# Side-chain changes in a minibinder against a Shewanella DUF7716 protein

The target is a DUF7716 domain-containing protein from Shewanella, possibly a single domain of it.

Target sequence: MHKSQPNCCKNNHETSTRPNMRDLSDAEIDAFEDGLGRSDYGYLLNTDQIEDVIANLKQQKAQPSEQELLEAIIFYYERDAFIDI

Starting 94-residue minibinder: PEEEIIIIIIIIIIIIIIRRNEEDLSFDIKNSKDKLTVEITDKNGKEIAKFEFVASRRGDNYNFFAKALSENPSSSSIYLPLLILLQIIKKLHQ

In silico complex, binder last:
Amino acid sequence: MHKSQPNCCKNNHETSTRPNMRDLSDAEIDAFEDGLGRSDYGYLLNTDQIEDVIANLKQQKAQPSEQELLEAIIFYYERDAFIDI
Amino acid sequence: PEEEIIIIIIIIIIIIIIRRNEEDLSFDIKNSKDKLTVEITDKNGKEIAKFEFVASRRGDNYNFFAKALSENPSSSSIYLPLLILLQIIKKLHQ
């Protein structure tokens, strides 16, 4: 498995989000994710990474198929790079 | 709300997988508390893989995590990309 950087470093600028019953602090989210690691969960991707892969693929083909999108995401996950089609 | 959307995305991912692998696979998805369990079987009912899938949320961004329960190496290589597709299909609707 490639070393994945913690996602918090990429977009860790605080948005001005007010707390509510469903919002956790960054520290609480960090603790939750640390607990997942201790329970043998592995990190996959986040939504920003998936959006970047989709945007990259659409620059190469305007209407990629669902299968092409799947292959691009798998390629990115395995290679830490965008696919060339 | 959010749980229904996640279930719909998983159903769409299963449809994509069936089309990619033709008709040899069956999927069972259970949404229990804070996790989704995906179990994949062949046409004879033999388990190929089982995953638990969890997401954490930071504002509008989700971090996705998975745990393989079957420990089958060929099955785990297939199913991580399948679970990643959950969010792909959601974003295609945006």

The target's site centers on a short strand, G42 to L45, flanked by loops and helices that mix hydrophobic residues (F32, L36, Y41) with acidic ones (D30, E33, D48). The binder's fourth strand pairs with this segment through backbone hydrogen bonds, while its third strand lies against the neighboring side chains.

All structures and binding effects described here are computed, not measured.

## Trial 1: Y62K, N63S, A66E, L80F

In the binder's fourth strand, Y62 rests on target T47, N63 hydrogen-bonds to target E33, and A66 meets target G42 and L44. Binder L80 has no stable contact. With these mutations, the binder is predicted to bind far less avidly, so the starting design remains the incumbent, the best so far.

No reliable pose emerges. Altering several residues of the pairing strand may disrupt it, but no single mutation can be blamed.

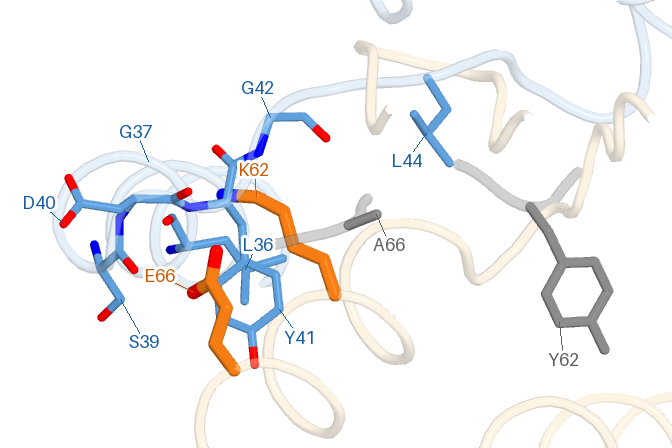
Y62K and A66E overlaid on the earlier pose near target Y41, G42 and L44, with old side chains gray, new ones orange and target residues blue. Throughout, dashed lines are the polar contacts of just the one model drawn; only those that persist from model to model count as bonds in the text.

## Trial 2: N61R, F64I

Binder N61 hydrogen-bonds to target T47 and D48, while binder F64 pairs with the target strand and touches its neighbors N46 and T47. For this pair, the computed binding verdict is neutral, and the incumbent stays.

The pose shifts, and binder R61 forms a salt bridge with target D48. Binder I64 keeps only the backbone pairing, so gains and losses may cancel.

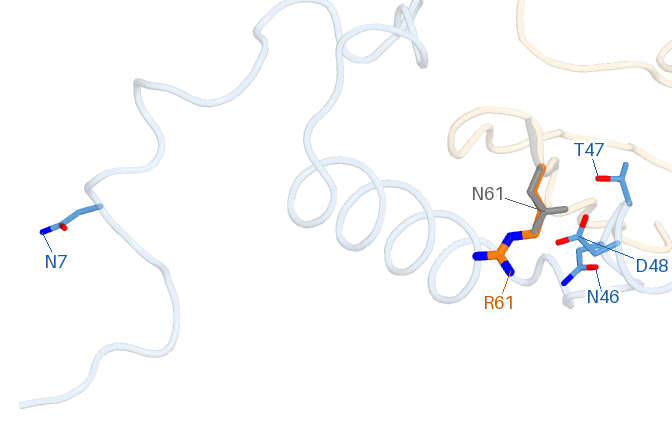
N61R beside target N46, T47 and D48.

## Trial 3: E2P, S56N, F64I

Binder S56 touches target F32 and hydrogen-bonds to target E33. Binder F64 lies against target N46 and T47, and binder E2 has no regular partner. The mutations have essentially no effect on predicted binding and are dropped.

Binder N56 preserves the hydrogen bond, and I64 leans on target L45, which suggests that both are adequate substitutes.

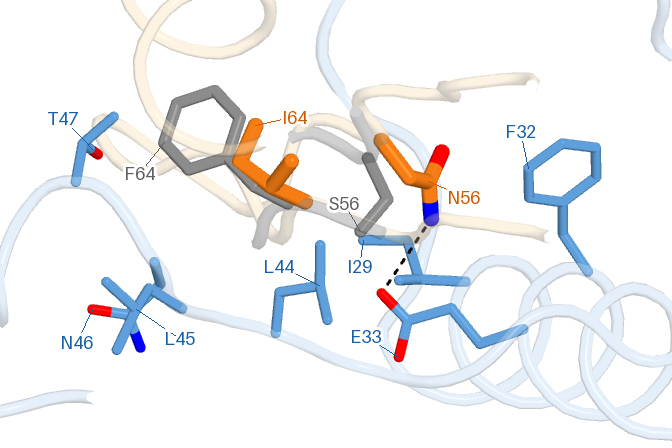
F64I and S56N with target F32, E33, L44 and L45.

## Trial 4: R58H, F64T, L92M

Binder R58 forms salt bridges with target D26, D30 and E33. Binder F64 sits against target N46 and T47, while binder L92 makes no lasting contact. With these changes, the binder is expected to bind much less avidly, and the incumbent stands.

The variant cannot be placed with confidence. Mostly uncharged histidine probably suits the acidic patch poorly, and threonine offers less nonpolar surface than phenylalanine.

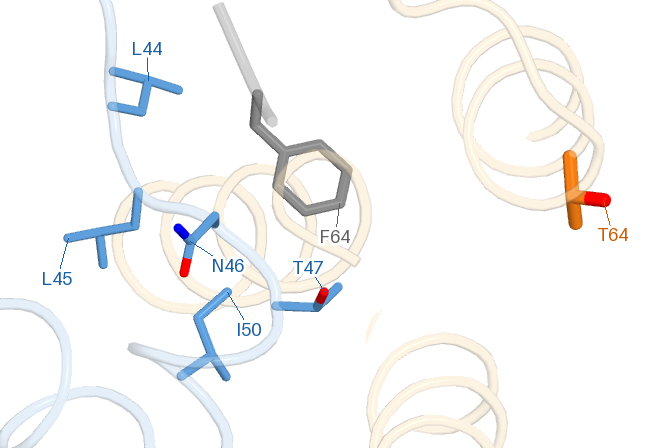
F64T overlaid on the earlier pose near target L44, L45, N46 and T47.

## Trial 5: R19Q, E52D, L85K, L92F

Binder R19 forms a salt bridge with target E66, and binder E52 hydrogen-bonds to target Y41. Binder L85 and L92 lack stable contacts. The modelled verdict on binding is neutral, and nothing is carried forward.

Both polar links disappear as the pose shifts. Binder K85 now touches target Y77 and E78 and hydrogen-bonds to the former's backbone, possibly compensating.

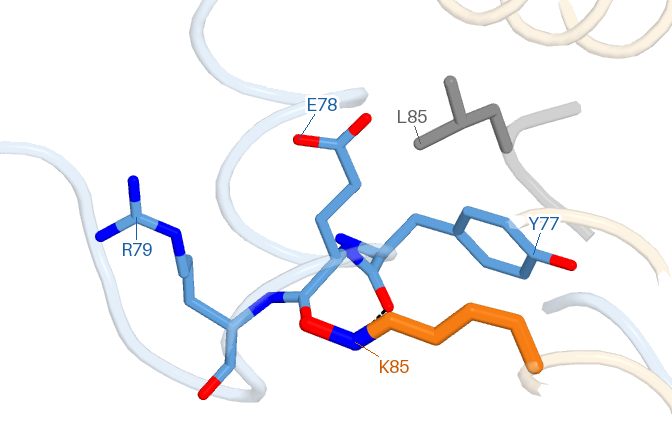
L85K near target Y77 and E78, with the old binder overlaid on the new pose.

## Trial 6: F65Y, A66E

Binder F65 lies among target E33, L36 and Y41 to Y43. Binder A66 pairs with target G42 and touches target L44. Together, the mutations improve predicted binding, and the variant becomes the incumbent.

Both new residues keep most of the old contacts. In the binder's second helix, I78 now reaches target L44 and Y77, and binder Y79 reaches target L70. This wider hydrophobic contact may explain the gain. A66E, also present in trial 1, is evidently tolerable here.

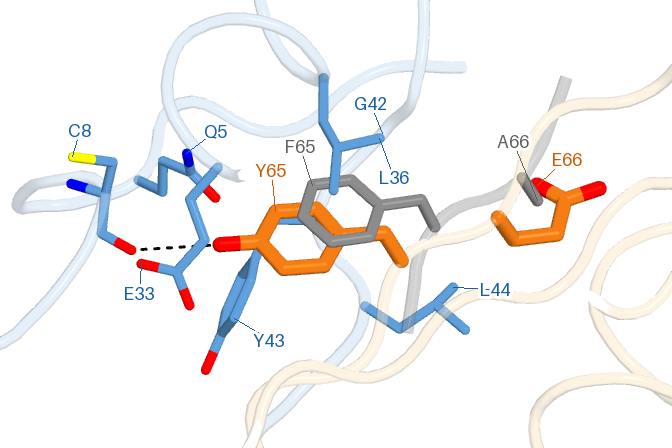
F65Y and A66E with target E33, L36, G42, Y43 and L44.

## Trial 7: R20M, S32D, S56V, Y62L

Binder S56 hydrogen-bonds to target E33, and binder Y62 holds target T47 through backbone bonds and packing. Binder R20 and S32 have no steady partners. With all four mutations, the binder is predicted to bind more avidly, and they are carried forward.

Binder L62 keeps the tyrosine's contacts, while V56 gives up the hydrogen bond and nestles against target F32 and E33. A nonpolar group beside that aromatic ring plausibly helps, though its contribution is not isolated.

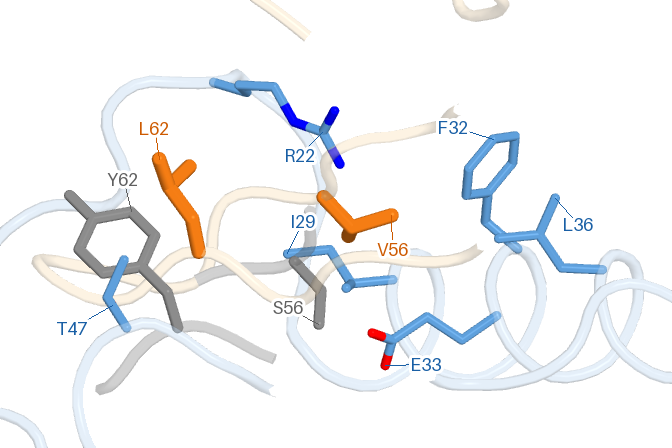
S56V and Y62L with target F32, E33 and T47.

## Trial 8: K35V, L85A

Binder K35 only grazes target Y41, whereas binder L85 now rests on target L44 and I50. The computed binding verdict is unfavorable, so the incumbent stays.

Binder V35 remains marginal, but A85 loses contact, and nearby I78 and L86 lose packing too. Alanine is probably too short to support this helix against the target.

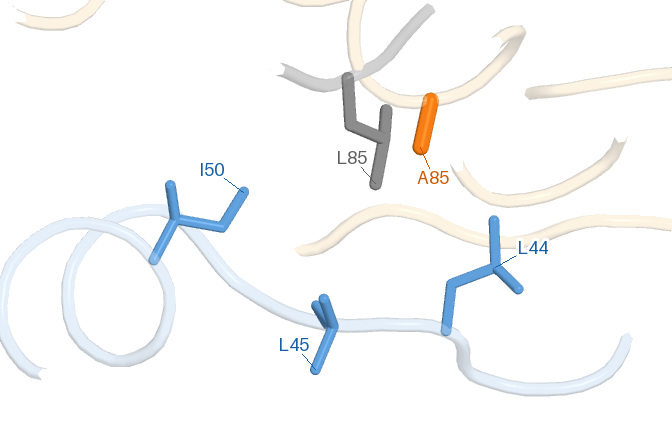
L85A with target L44, L45 and I50.

## Trial 9: E52Q, F64W

Binder E52 hydrogen-bonds to target Y41, and binder F64 fits against target L44 and T47. The mutations weaken modelled binding and are discarded.

Binder Q52 loses the hydrogen bond, W64 retains only backbone pairing, and N61 and L62 loosen their hold on target T47. Tryptophan may be too bulky here, though the change at position 52 could also matter.

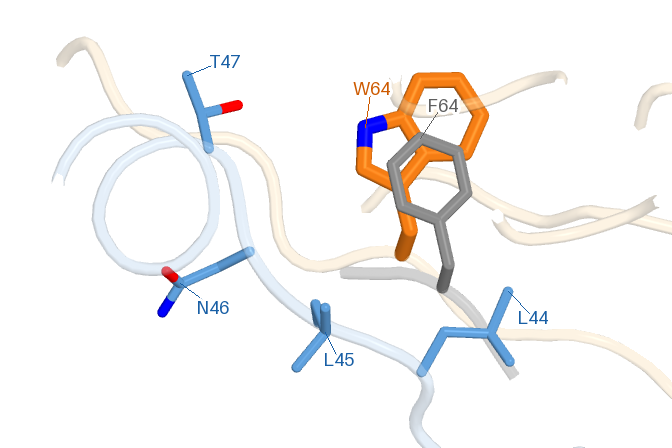
F64W beside target L44, L45, N46 and T47.

## Trial 10: P1Q, L62Q, K90Y

Binder P1 touches target R22, binder L62 engages target T47, and binder K90 forms a salt bridge with target E66. With these mutations, the binder is expected to bind far less avidly, leaving the incumbent in place.

No dependable pose is available. Tyrosine cannot keep the salt bridge, and a polar residue at position 62 again accompanies a large loss, as in trial 1. Either could contribute.

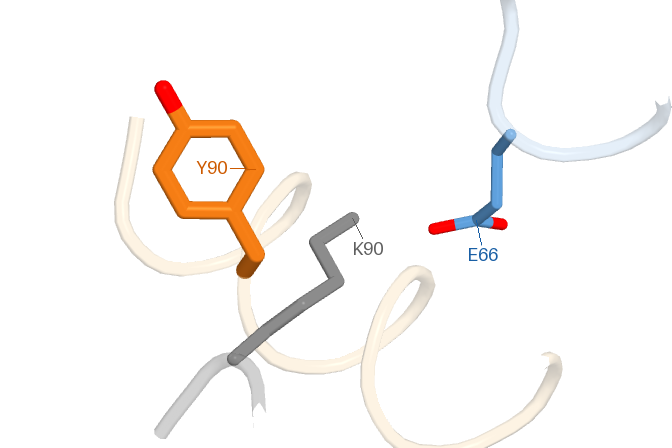
K90Y overlaid on the earlier pose near target E66.

## Trial 11: F64L, L85V

Binder F64 contacts target L44 and T47, while binder L85 contacts target L44 and I50. For these mutations, the predicted verdict is strongly unfavorable, and neither is kept.

Binder L64 keeps the pairing but moves its packing to target L45, and binder V85 no longer reaches target I50. Shrinking both side chains may underfill a shared hydrophobic patch, although these modest contact changes do not fully explain so large a loss.

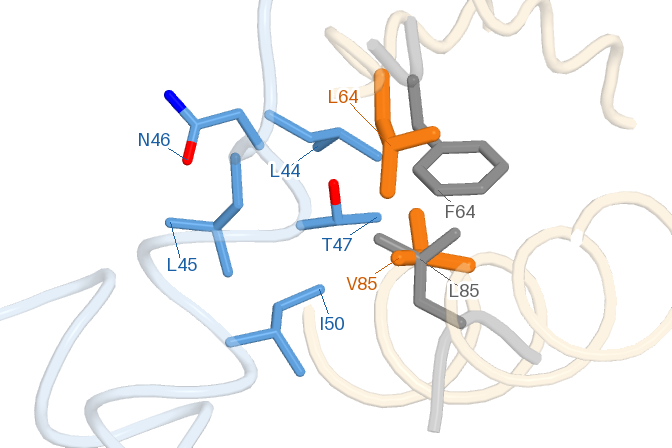
F64L and L85V with target L44, L45, T47 and I50.

## Trial 12: A49G, V56S

In the binder's third strand, A49 has no stable contact, and V56 lies against target F32 and E33. The pair weakens computed binding, and the incumbent is retained.

Serine restores the hydrogen bond to target E33, but binder N63 loses its own and turns to target N46. This fits a preference for valine at position 56, though flexible glycine may also destabilize the strand.

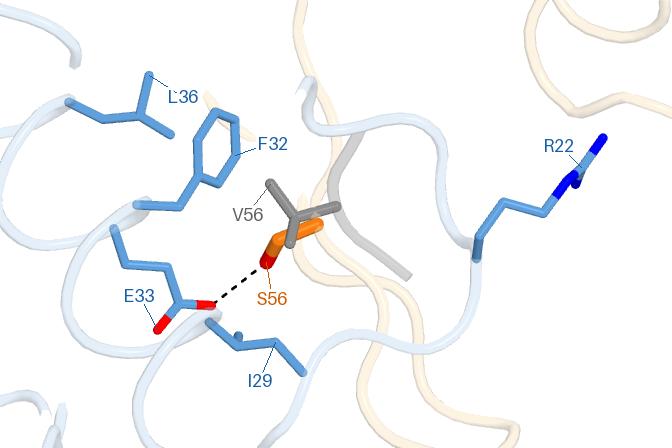
V56S with target F32, E33 and L36.

## Trial 13: V54E, Y79L

Binder V54 sits on target L36 and Y41, and binder Y79 touches target I74. With both mutations, the binder is modelled as binding much less avidly, and the variant is set aside.

Binder E54 gains a salt bridge with target R18, while binder L79 loses contact. The cost of placing a charge against a hydrophobic patch, together with lost helix packing, probably outweighs the new bridge.

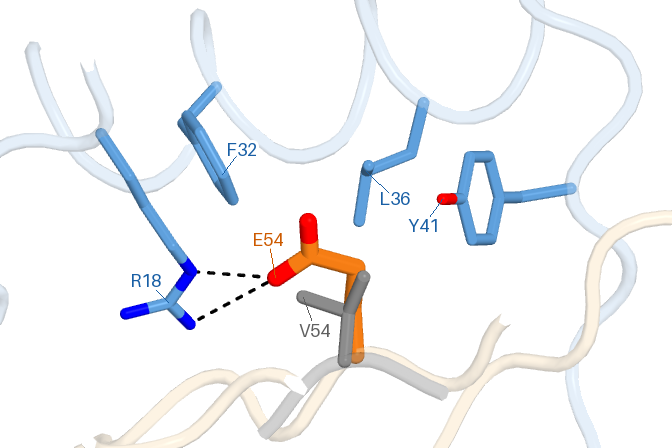
V54E with target R18, F32, L36 and Y41.

## Trial 14: I15R, N61R, I89V

Binder N61 hydrogen-bonds to target T47 and D48, binder I89 touches target T47 and I50, and binder I15 has no regular partner. The computed binding verdict is favorable, making this variant the incumbent.

Binder R61 lies against target N46 and D48 without the old hydrogen bonds. Binder V89 keeps its predecessor's contacts, and R15 gains none. The contacts do not explain the gain, though added positive charge may suit the acidic target.

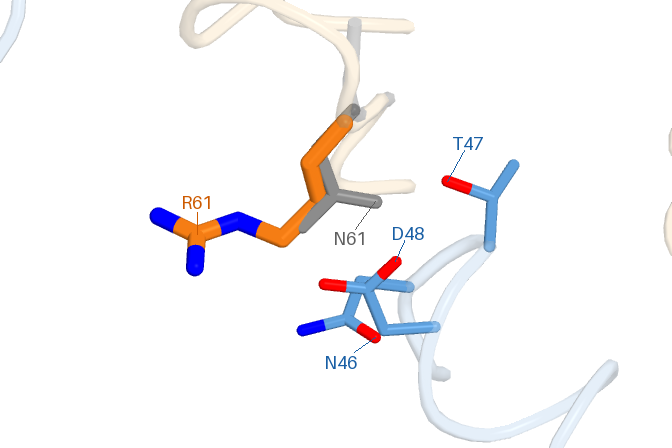
N61R with target N46, T47 and D48.

## Trial 15: E2D, I16V, I78K, Y79K

Binder E2 touches target M21 and R22, while binder I16 has no lasting contact. Binder I78 meets target L44 and Y77, and binder Y79 meets target L70 and I74. The mutations improve predicted binding, and all enter the incumbent.

Binder D2 hydrogen-bonds to the backbone of target M21. The lysines still touch target Y77, L70 and I74, and binder L85 and L86 gain target I50 and I54, respectively. Lysine's long carbon chain may preserve packing while its charge complements the target, but no mutation is tested alone.

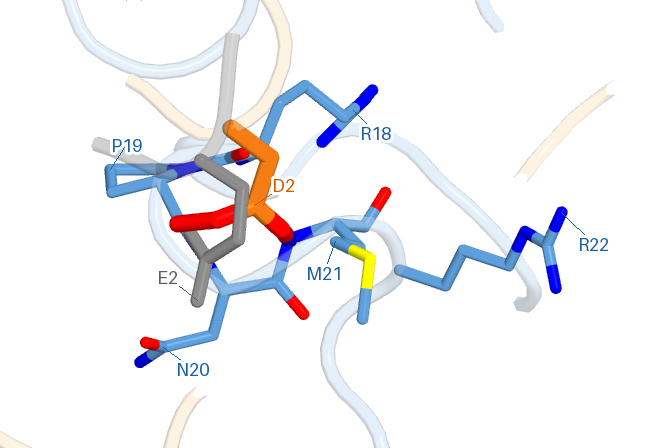
E2D beside target N20, M21 and R22.

## Trial 16: P1K, N63Q, E66G

Binder N63 hydrogen-bonds to target E33, and binder E66 pairs with target G42 while covering target L44. Binder P1 now has no stable contact. With these changes, the binder is predicted to bind far less avidly, so the incumbent holds.

Binder K1 brushes target R22, and binder Q63 keeps the hydrogen bond. Binder G66 still pairs but no longer covers target L44. Glycine may loosen the strand, and the longer glutamine may disturb its neighbor L62, which loses its packing against target T47.

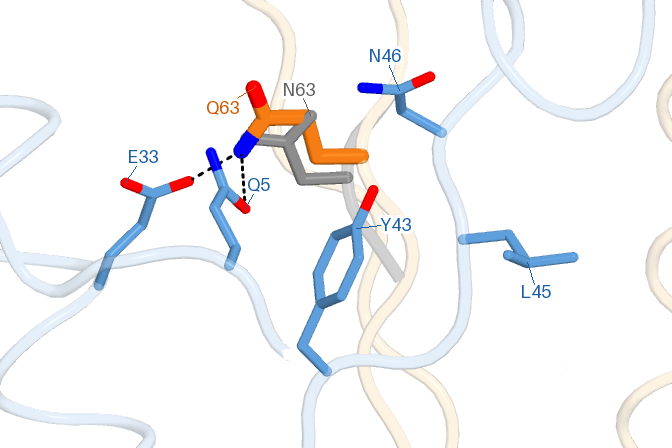
N63Q with target E33, Y43 and N46.

## Trial 17: R19Q, E52A, F64Y, L83I

Binder R19 bridges to target E66, and binder E52 hydrogen-bonds to target Y41. Binder F64 and L83 touch target L44 and L70, respectively. The modelled binding verdict is unfavorable, and the mutations are dropped.

Binder Y64 and I83 maintain their packing, but Q19 and A52 lose the polar links, and the second helix exchanges some contacts. Those links also vanish in trial 5 without net cost, so the cause is uncertain.

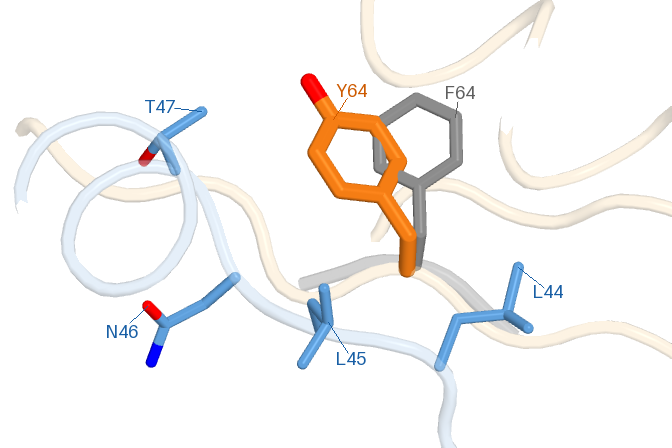
F64Y beside target L44, L45 and T47.

## Trial 18: P1S, K35I, R57Q, Y65F

Binder Y65 hydrogen-bonds to target E33 and lies among target L36, Y41 and Y43. Binder P1, K35 and R57 make little or no contact. The mutations leave predicted binding about unchanged, and the incumbent remains.

Binder F65 loses the hydrogen bond but keeps most of the packing, and the other new residues stay peripheral. The ring therefore seems more important than its hydroxyl.

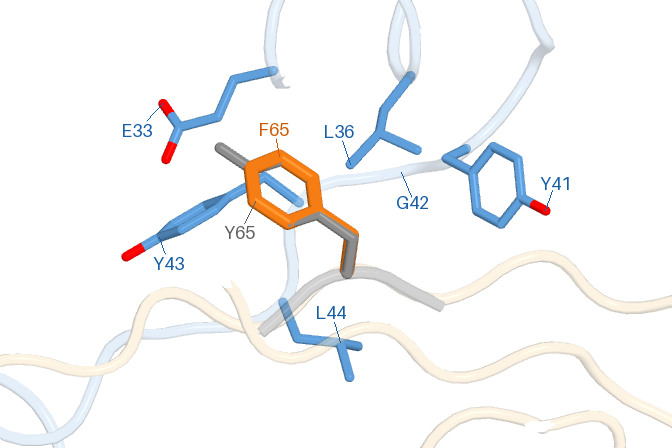
Y65F with target E33, L36, Y41 and Y43.

## The best design and what the target favors

The trial 15 design is the best overall, with far better predicted binding than the start and a confidently modelled interface. It carries E2D, I15R, I16V, R20M, S32D, S56V, N61R, Y62L, F65Y, A66E, I78K, Y79K and I89V.

Final sequence: PDEEIIIIIIIIIIRVIIRMNEEDLSFDIKNDKDKLTVEITDKNGKEIAKFEFVAVRRGDRLNFYEKALSENPSSSSKKLPLLILLQIVKKLHQ

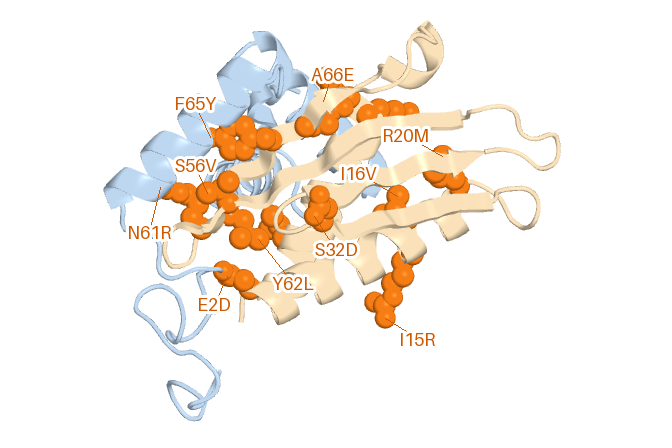
The final complex, with the target pale blue, the binder pale orange and side chains that differ from the start as orange spheres.

Because the mutations come in groups, preferences at single positions are inferences. The predictions favor a binder strand, positions 62 to 66, paired with the target backbone from G42 to T47. It does best with leucine or tyrosine at 62, phenylalanine at 64 (isoleucine is tolerated) and an aromatic ring at 65. Alongside it, valines at 54 and 56 cover target F32, L36 and Y41, while binder L82, L85, L86 and V89 cover the hydrophobic surface around target L45, I50 and I73.

Around this core, the favored design places binder R58 against target D30 and E33, binder N63 against target E33, binder E52 against target Y41, and binder R19 and K90 against target E66. The predictions disfavor combinations that put glycine in the contacting strands, a charge at 54, a polar residue at 62, or threonine, leucine, tyrosine or tryptophan at 64, as well as those that shorten the side chain at 85 or remove the positive charge at 58 or 90.